# Shaping a minibinder against a SpoOB helical domain

A phenylalanine projects from a helix of the SpoOB alpha-helical domain-containing protein of Clostridiaceae, amid a largely hydrophobic surface edged with polar and charged groups. This surface is the target of a 68-residue minibinder. All structures and binding outcomes here are computational estimates, and none has been measured.

Target sequence: MENDKIIKWCINQSRRQRHDFMNYLQVIFGYLQINKPNEALNYIKKINNKMVMLSQIYNLESSYIALIIQDIISIIERCGLEWHIKSIISYISDEEITKNINKYFDTLEKIKNELMLIIKSDFKKQEIYITVYSIDNIQYILLTNTSNFDDSYLSELNNSKDLIHKYDYLDCKAVLIKVI

Starting binder: MSEETAHEALKGLAFLFVKQFGPNGHEVDESDFDNLSEEELEDILEEFAEGSEDGEAALERIKKAIRN

Co-folded model of the target and the binder:
Amino acid sequence: MENDKIIKWCINQSRRQRHDFMNYLQVIFGYLQINKPNEALNYIKKINNKMVMLSQIYNLESSYIALIIQDIISIIERCGLEWHIKSIISYISDEEITKNINKYFDTLEKIKNELMLIIKSDFKKQEIYITVYSIDNIQYILLTNTSNFDDSYLSELNNSKDLIHKYDYLDCKAVLIKVI
Amino acid sequence: MSEETAHEALKGLAFLFVKQFGPNGHEVDESDFDNLSEEELEDILEEFAEGSEDGEAALERIKKAIRN
């Protein structure tokens, strides 16, 4: 029952990764077919850089946190936005997450639906910077429109009771996601 | 297409396939491919495209376009 949900989640992630990979090849072929080989090469380099940055998730102690990060990135890509990883730090174990997996899946779906709406409305045509960090056994994912987000606002964001907390002041936008 | 551009494209594609489908792809760096010959890079691509009808077809079109 819980294992069934985890297995389906992993299968869906694998299916998505294969679909994305085939799309990458189709774009590369498209550039080559219209005699734009330098554009094809630039696209290959762009995809490779993203894969290198994303590969940091395989060093995490939790496979579930890795899957969550991939879901968030998939949402950003579906909104048509570029993303960059600033850092990925997580101390949460699979055992801790597995104890509450059903509650976690219900929370995750609500988070993903709300996040899709926020990104489409608030981050339109912007690049998103992703910071993953843990404080006191709480796992956070921070999305910002700038790589230089002011750390002084993090304490206010971390104290929020909400699973998703928005910050929008001047030209600085952030969304803090409390994943566990 | 220049030979340099074609070589860089082959290297990038080989890395992409190994990163995506290799058994230890998450441990592979792009620099691991810096010293491979064009033939070695193509052998890598052919190995990973084998067993995937869509992958083999896409790879053949890409290889043909790179060479010409």
């Amino acid at each position: 029952m819980e294992n069934d949900k985890i297995i389906k989640w992993c299968i869906n992630q694998s299916r998505r990764q294969r679909h994305d990979f085939m799309n990458y090849l189709q774009v590369i072929f498209g550039y080559l077919q219209i005699n734009k080989p330098n554009e094809a090469l630039n696209y290959i380099k762009k995809i490779n850089n993203k894969m290198v940055m994303l590969s940091q998730i395989y060093n995490l102690e939790s496979s579930y946190i890795a899957l969550i990060i991939q879901d968030i990135i998939s949402i950003i890509e579906r909104c048509g936005l570029e993303w960059h990883i600033k850092s990925i730090i997580s101390y949460i174990s699979d055992e801790e997450i597995t104890k509450n997996i059903n509650k976690y899946f219900d929370t995750l779906e609500k988070i993903k639906n709300e996040l899709m709406l926020i990104i489409k409305s608030d981050f339109k045509k912007q690049e998103i910077y992703i910071t993953v960090y843990s404080i006191d056994n709480i796992q956070y994912i921070l999305l910002t429109n700038t790589s230089n987000f002011d750390d002084s606002y993090l304490s206010e964001l971390n104290n929020s009771k909400d699973l998703i907390h928005k910050y929008d002041y001047l030209d600085c936008k952030a969304v803090l996601i409390k994943v566990i | 297409m220049s030979e340099e551009t074609a070589h860089e494209a082959l290297k990038g594609l080989a890395f992409l396939f190994v990163k995506q489908f290799g058994p230890n792809g998450h441990e592979v760096d792009e620099s691991d491919f810096d010293n491979l010959s064009e033939e070695e890079l193509e052998d890598i691509l052919e190995e990973f495209a084998e067993g995937s009808e869509d992958g083999e077809a896409a790879l053949e079109r890409i290889k043909k376009a790179i060479r010409n």

The binder approaches mainly with helices 1 and 4. On helix 1, its L16, F17, Q20 and F21 gather around that phenylalanine, the target's own F21. Helix 4 lies across target L25, F29 and L32. Each candidate makes one change to the incumbent, the best design so far, and is compared with it.

## 1. Q20H

With Q20H, predicted affinity falls. Binder Q20, on helix 1, rests against target F21, whereas the histidine variant cannot be placed reliably on the target. A rigid ring may fit here less readily than a flexible amide side chain. The starting design remains the incumbent.

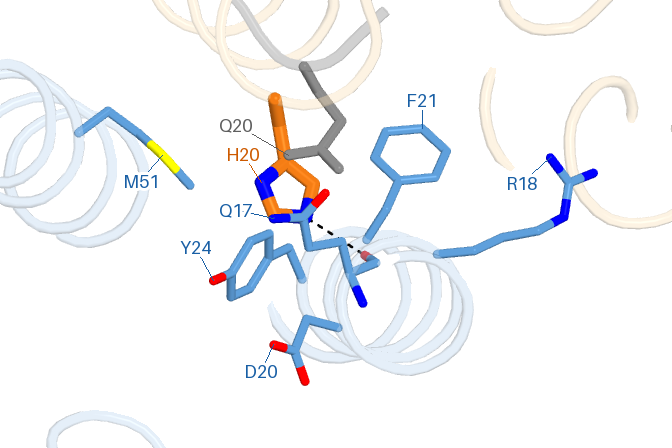
Q20H, with the old side chain in gray, the new one in orange, and target residues including F21, Y24 and M51 in blue. Each close-up shows one of several predicted models, with close polar atoms joined by dashes; the text counts only contacts that most of the models share.

## 2. E8P

The E8P candidate is predicted to bind worse. Glutamate on binder helix 1 lies against target L41, and with proline no dependable binding arrangement emerges. Proline lacks the backbone NH needed for helical hydrogen bonding, so it may disturb the helix as well as remove that contact. E8 stays.

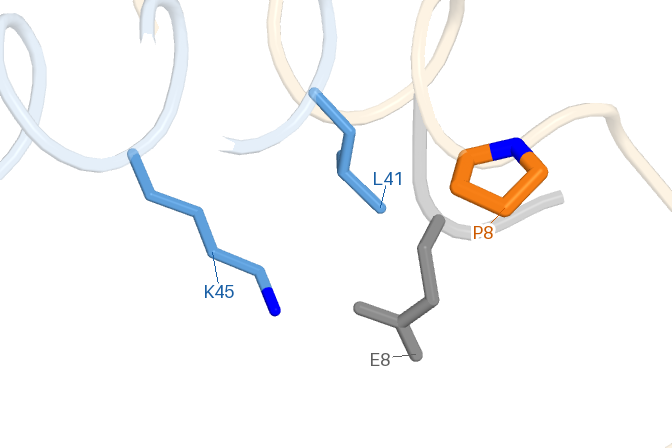
E8P beside target L41 and K45.

## 3. A65I

The modelled interface deteriorates with A65I. Alanine, on binder helix 4, meets target L32, but the isoleucine variant has no well-defined position on the target. Although both residues are hydrophobic, the space may be too tight for a branched side chain. Alanine is retained.

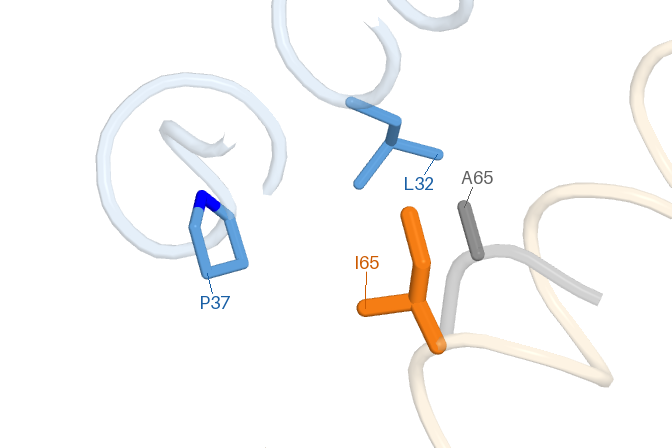
A65I with target L32 and P37.

## 4. F15H

F15H leaves predicted affinity about the same. Phenylalanine on binder helix 1 covers target N48 and V52. Histidine gives up V52 but stays against N48 and forms a hydrogen bond to it. The polar gain plausibly offsets the hydrophobic loss, and the incumbent keeps F15.

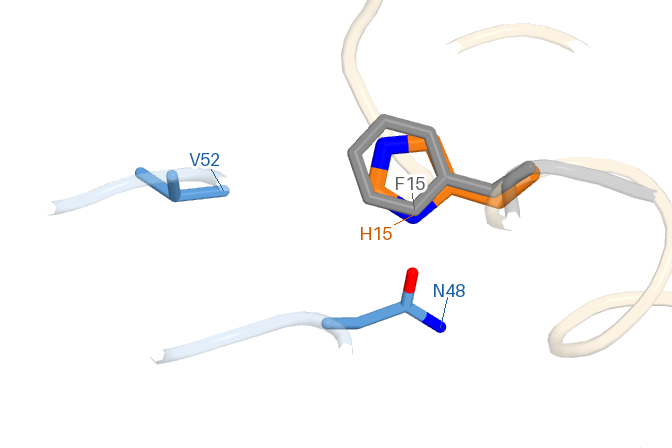
F15H next to target N48 and V52.

## 5. L16E

Predicted affinity falls sharply with L16E. Leucine on binder helix 1 sits among target F21, I47 and M51, and the glutamate variant yields no trustworthy complex. The likely cost is stripping water from a carboxylate in surroundings that offer no compensating charge. The change is discarded.

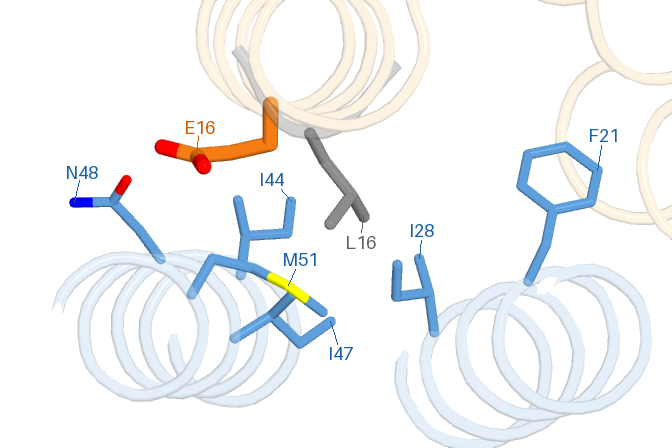
L16E among target residues including F21, I47 and M51.

## 6. S52D

The S52D candidate is predicted to bind better. Serine in this binder loop has no consistent target partner, while aspartate forms a salt bridge with target R18. Elsewhere, binder K19 loses contact with target M51. A polar group that reaches toward the arginine appears to outweigh that loss, and S52D is carried forward in the new incumbent.

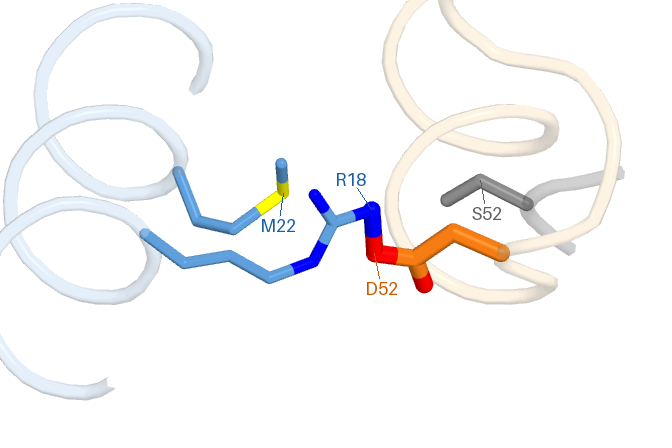
S52D with target R18 and M22.

## 7. D52Q

With D52Q, predicted affinity holds roughly steady. The loop's salt bridge gives way to a glancing contact with target R18. Binder K19 regains target M51, while binder T5 loses a contact that the incumbent makes with target P37. These shifts may balance, or reach beyond that of serine may matter as much as charge. D52 remains.

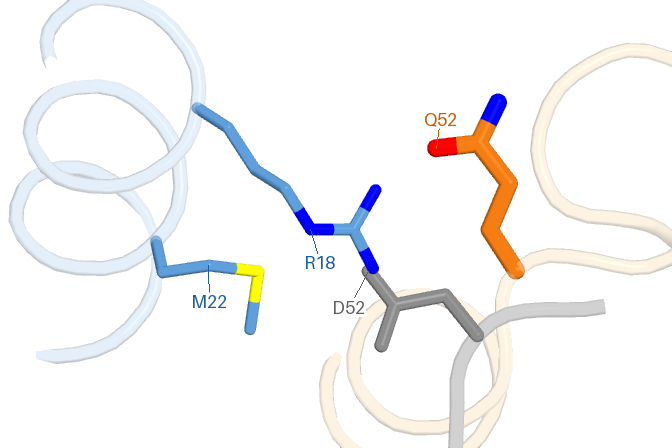
D52Q near target R18 and M22.

## 8. R61L

R61L lowers predicted affinity. Arginine on binder helix 4 lies against target F29, which leucine only grazes. Binder I62 also loses target L25 and I28, although binder L16 picks up target M51. Arginine's long chain and flat end can both pack against an aromatic ring, and may help seat this helix. The incumbent keeps R61.

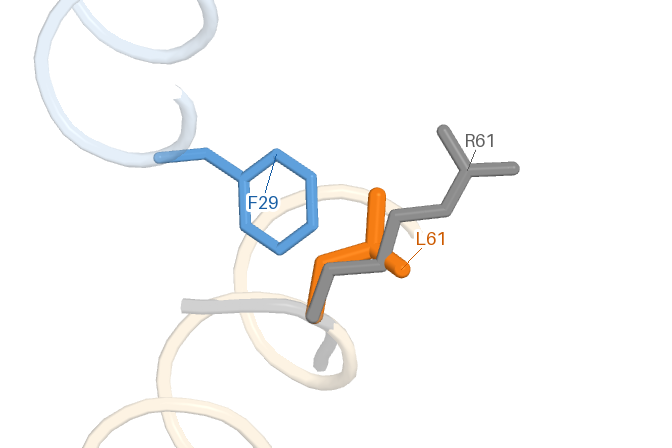
R61L beside target F29.

## 9. G12S

The modelled interface deteriorates greatly with G12S. On binder helix 1, the backbone of G12 forms a hydrogen bond to target N48, while the serine variant finds no convincing placement. Glycine probably permits an approach so close that even a small side chain interferes. G12 is kept.

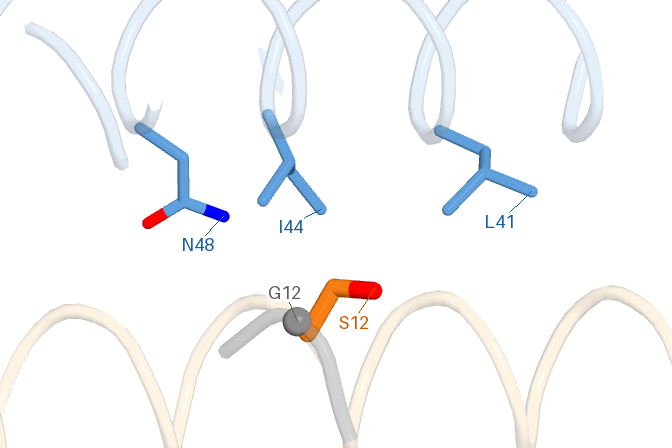
G12S with target L41, I44 and N48.

## 10. G12Y

The G12Y candidate is predicted to bind far worse. In place of glycine's backbone hydrogen bond to target N48, there is again no reliable complex to inspect. A small polar side chain and a large aromatic one both fare badly, which suggests a lack of room. The incumbent stands.

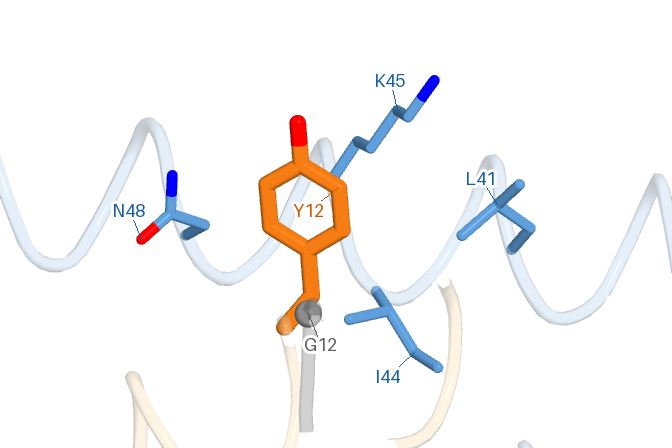
G12Y amid target L41, I44, K45 and N48.

## 11. M1W

Predicted affinity drops with M1W. Methionine in the binder's N-terminal loop touches target P37. Tryptophan keeps that contact and adds target L32, which binder I62 also gains. These added contacts do not explain the decline. M1 stays.

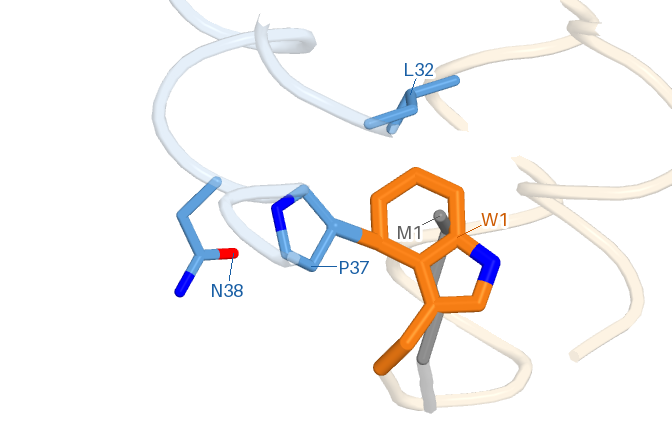
M1W near target L32, P37 and N38.

## 12. M1R

M1R brings a steep fall in predicted affinity. Methionine rests on target P37, but the arginine variant's placement is uncertain. A charged group may suit the nonpolar proline ring poorly. Taken with the tryptophan result, this suggests a preference for a slim, uncharged side chain, and methionine is retained.

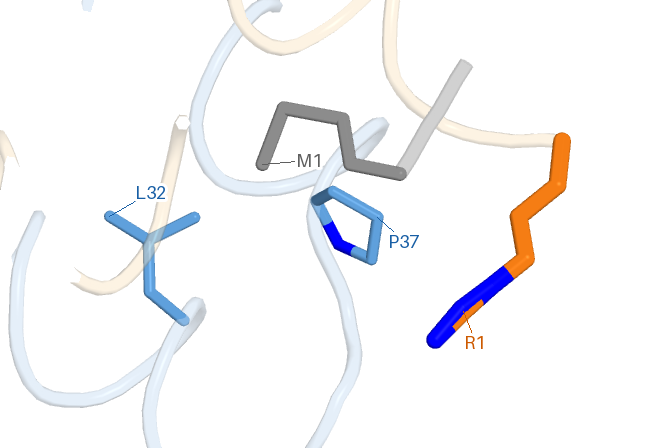
M1R, laid onto the earlier design's pose, with target L32 and P37.

## 13. E8V

With E8V, the binder is predicted to bind much worse. Glutamate contacts target L41, whereas the valine variant settles into no credible arrangement. Valine is shorter and, like proline, less suited to a helix, so reach or helix stability may be at stake. The contacts do not show why its penalty is the larger. E8 remains.

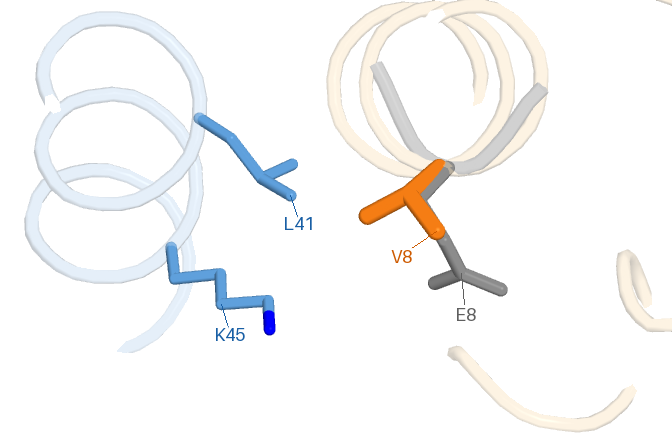
E8V, superimposed on the earlier design's pose, with target L41 and K45.

## 14. L16M

Predicted affinity rises sharply with L16M. In the incumbent, this helix 1 leucine contacts target F21 and I47. Methionine keeps both and extends to target Y24 and I28. Elsewhere, binder K19 regains target M51, binder D54 forms a salt bridge with target R18, and binder A65 meets target F29.

An unbranched, flexible chain probably follows this hydrophobic surface better than leucine, without the charge that glutamate brings. L16M joins S52D in the incumbent.

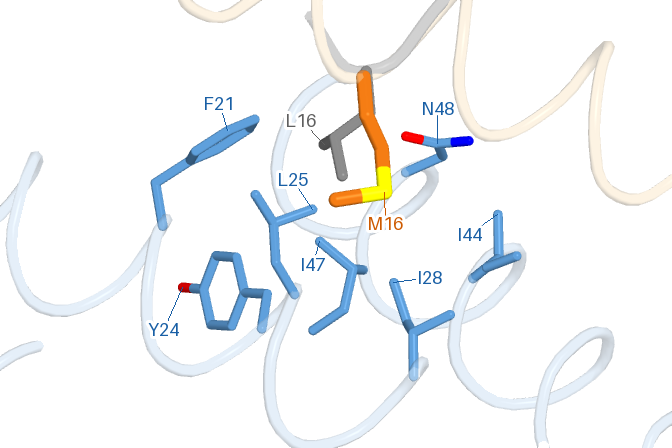
L16M among target residues including F21, Y24, I28 and I47.

## 15. G55L

The modelled interface improves with G55L. Glycine on binder helix 4 scarcely reaches target M22, while leucine lies against both M22 and F21 of the target. Binder M16 meanwhile exchanges target Y24 for M51. Leucine probably fills vacant hydrophobic space and may also steady the helix. The change is kept.

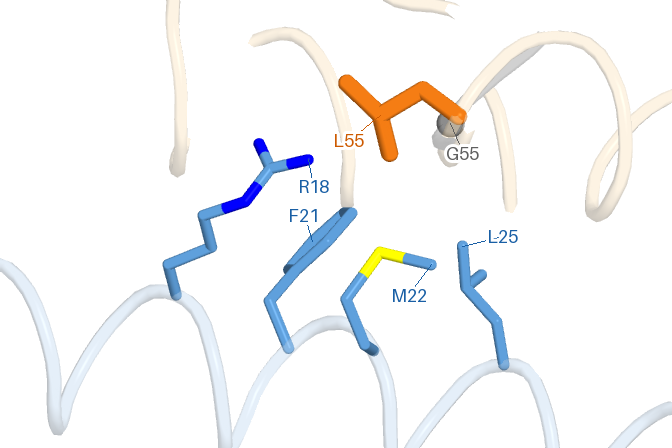
G55L with target R18, F21, M22 and L25.

## The final design and what the target favors

The best design overall is L16M/S52D/G55L. It is predicted to bind far better than the start, and its interface is modelled with confidence.

Final binder: MSEETAHEALKGLAFMFVKQFGPNGHEVDESDFDNLSEEELEDILEEFAEGDEDLEAALERIKKAIRN

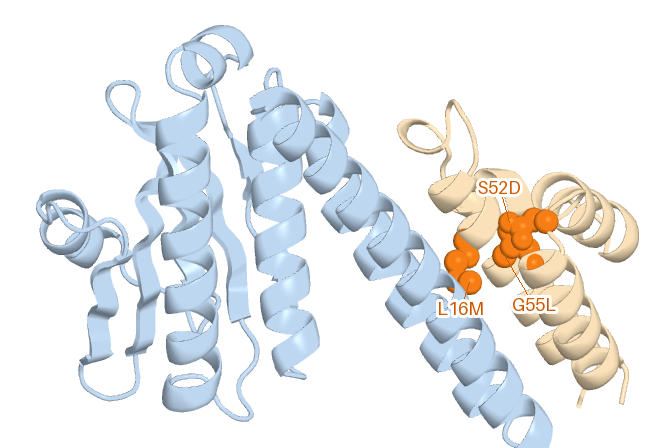
The whole final complex, with the target in pale blue, the binder in pale orange, and side chains that differ from the start as orange spheres.

The predictions favor hydrophobic packing around target F21. Methionine suits binder position 16, where it also reaches target I28, I47 and M51, and leucine suits position 55, beside target M22. Binder F17, Q20 and F21 complete this cluster. At its edge, binder D52 and D54 pair with target R18, although glutamine serves about as well at 52. Binder position 15 likewise accepts either phenylalanine or histidine against target N48.

Elsewhere, the favored binder residues are glycine at 12 for the approach to target N48, alanine at 65 beside target L32, and long, flexible side chains at M1, E8 and R61, against target P37, L41 and F29 respectively. On the binder, the predictions argue against negative charge at 16, a side chain at 12, poor helix formers at 8, histidine at 20, leucine at 61, branched bulk at 65, and tryptophan or arginine at 1. They favor added hydrophobic bulk only where the target appears to have room for it.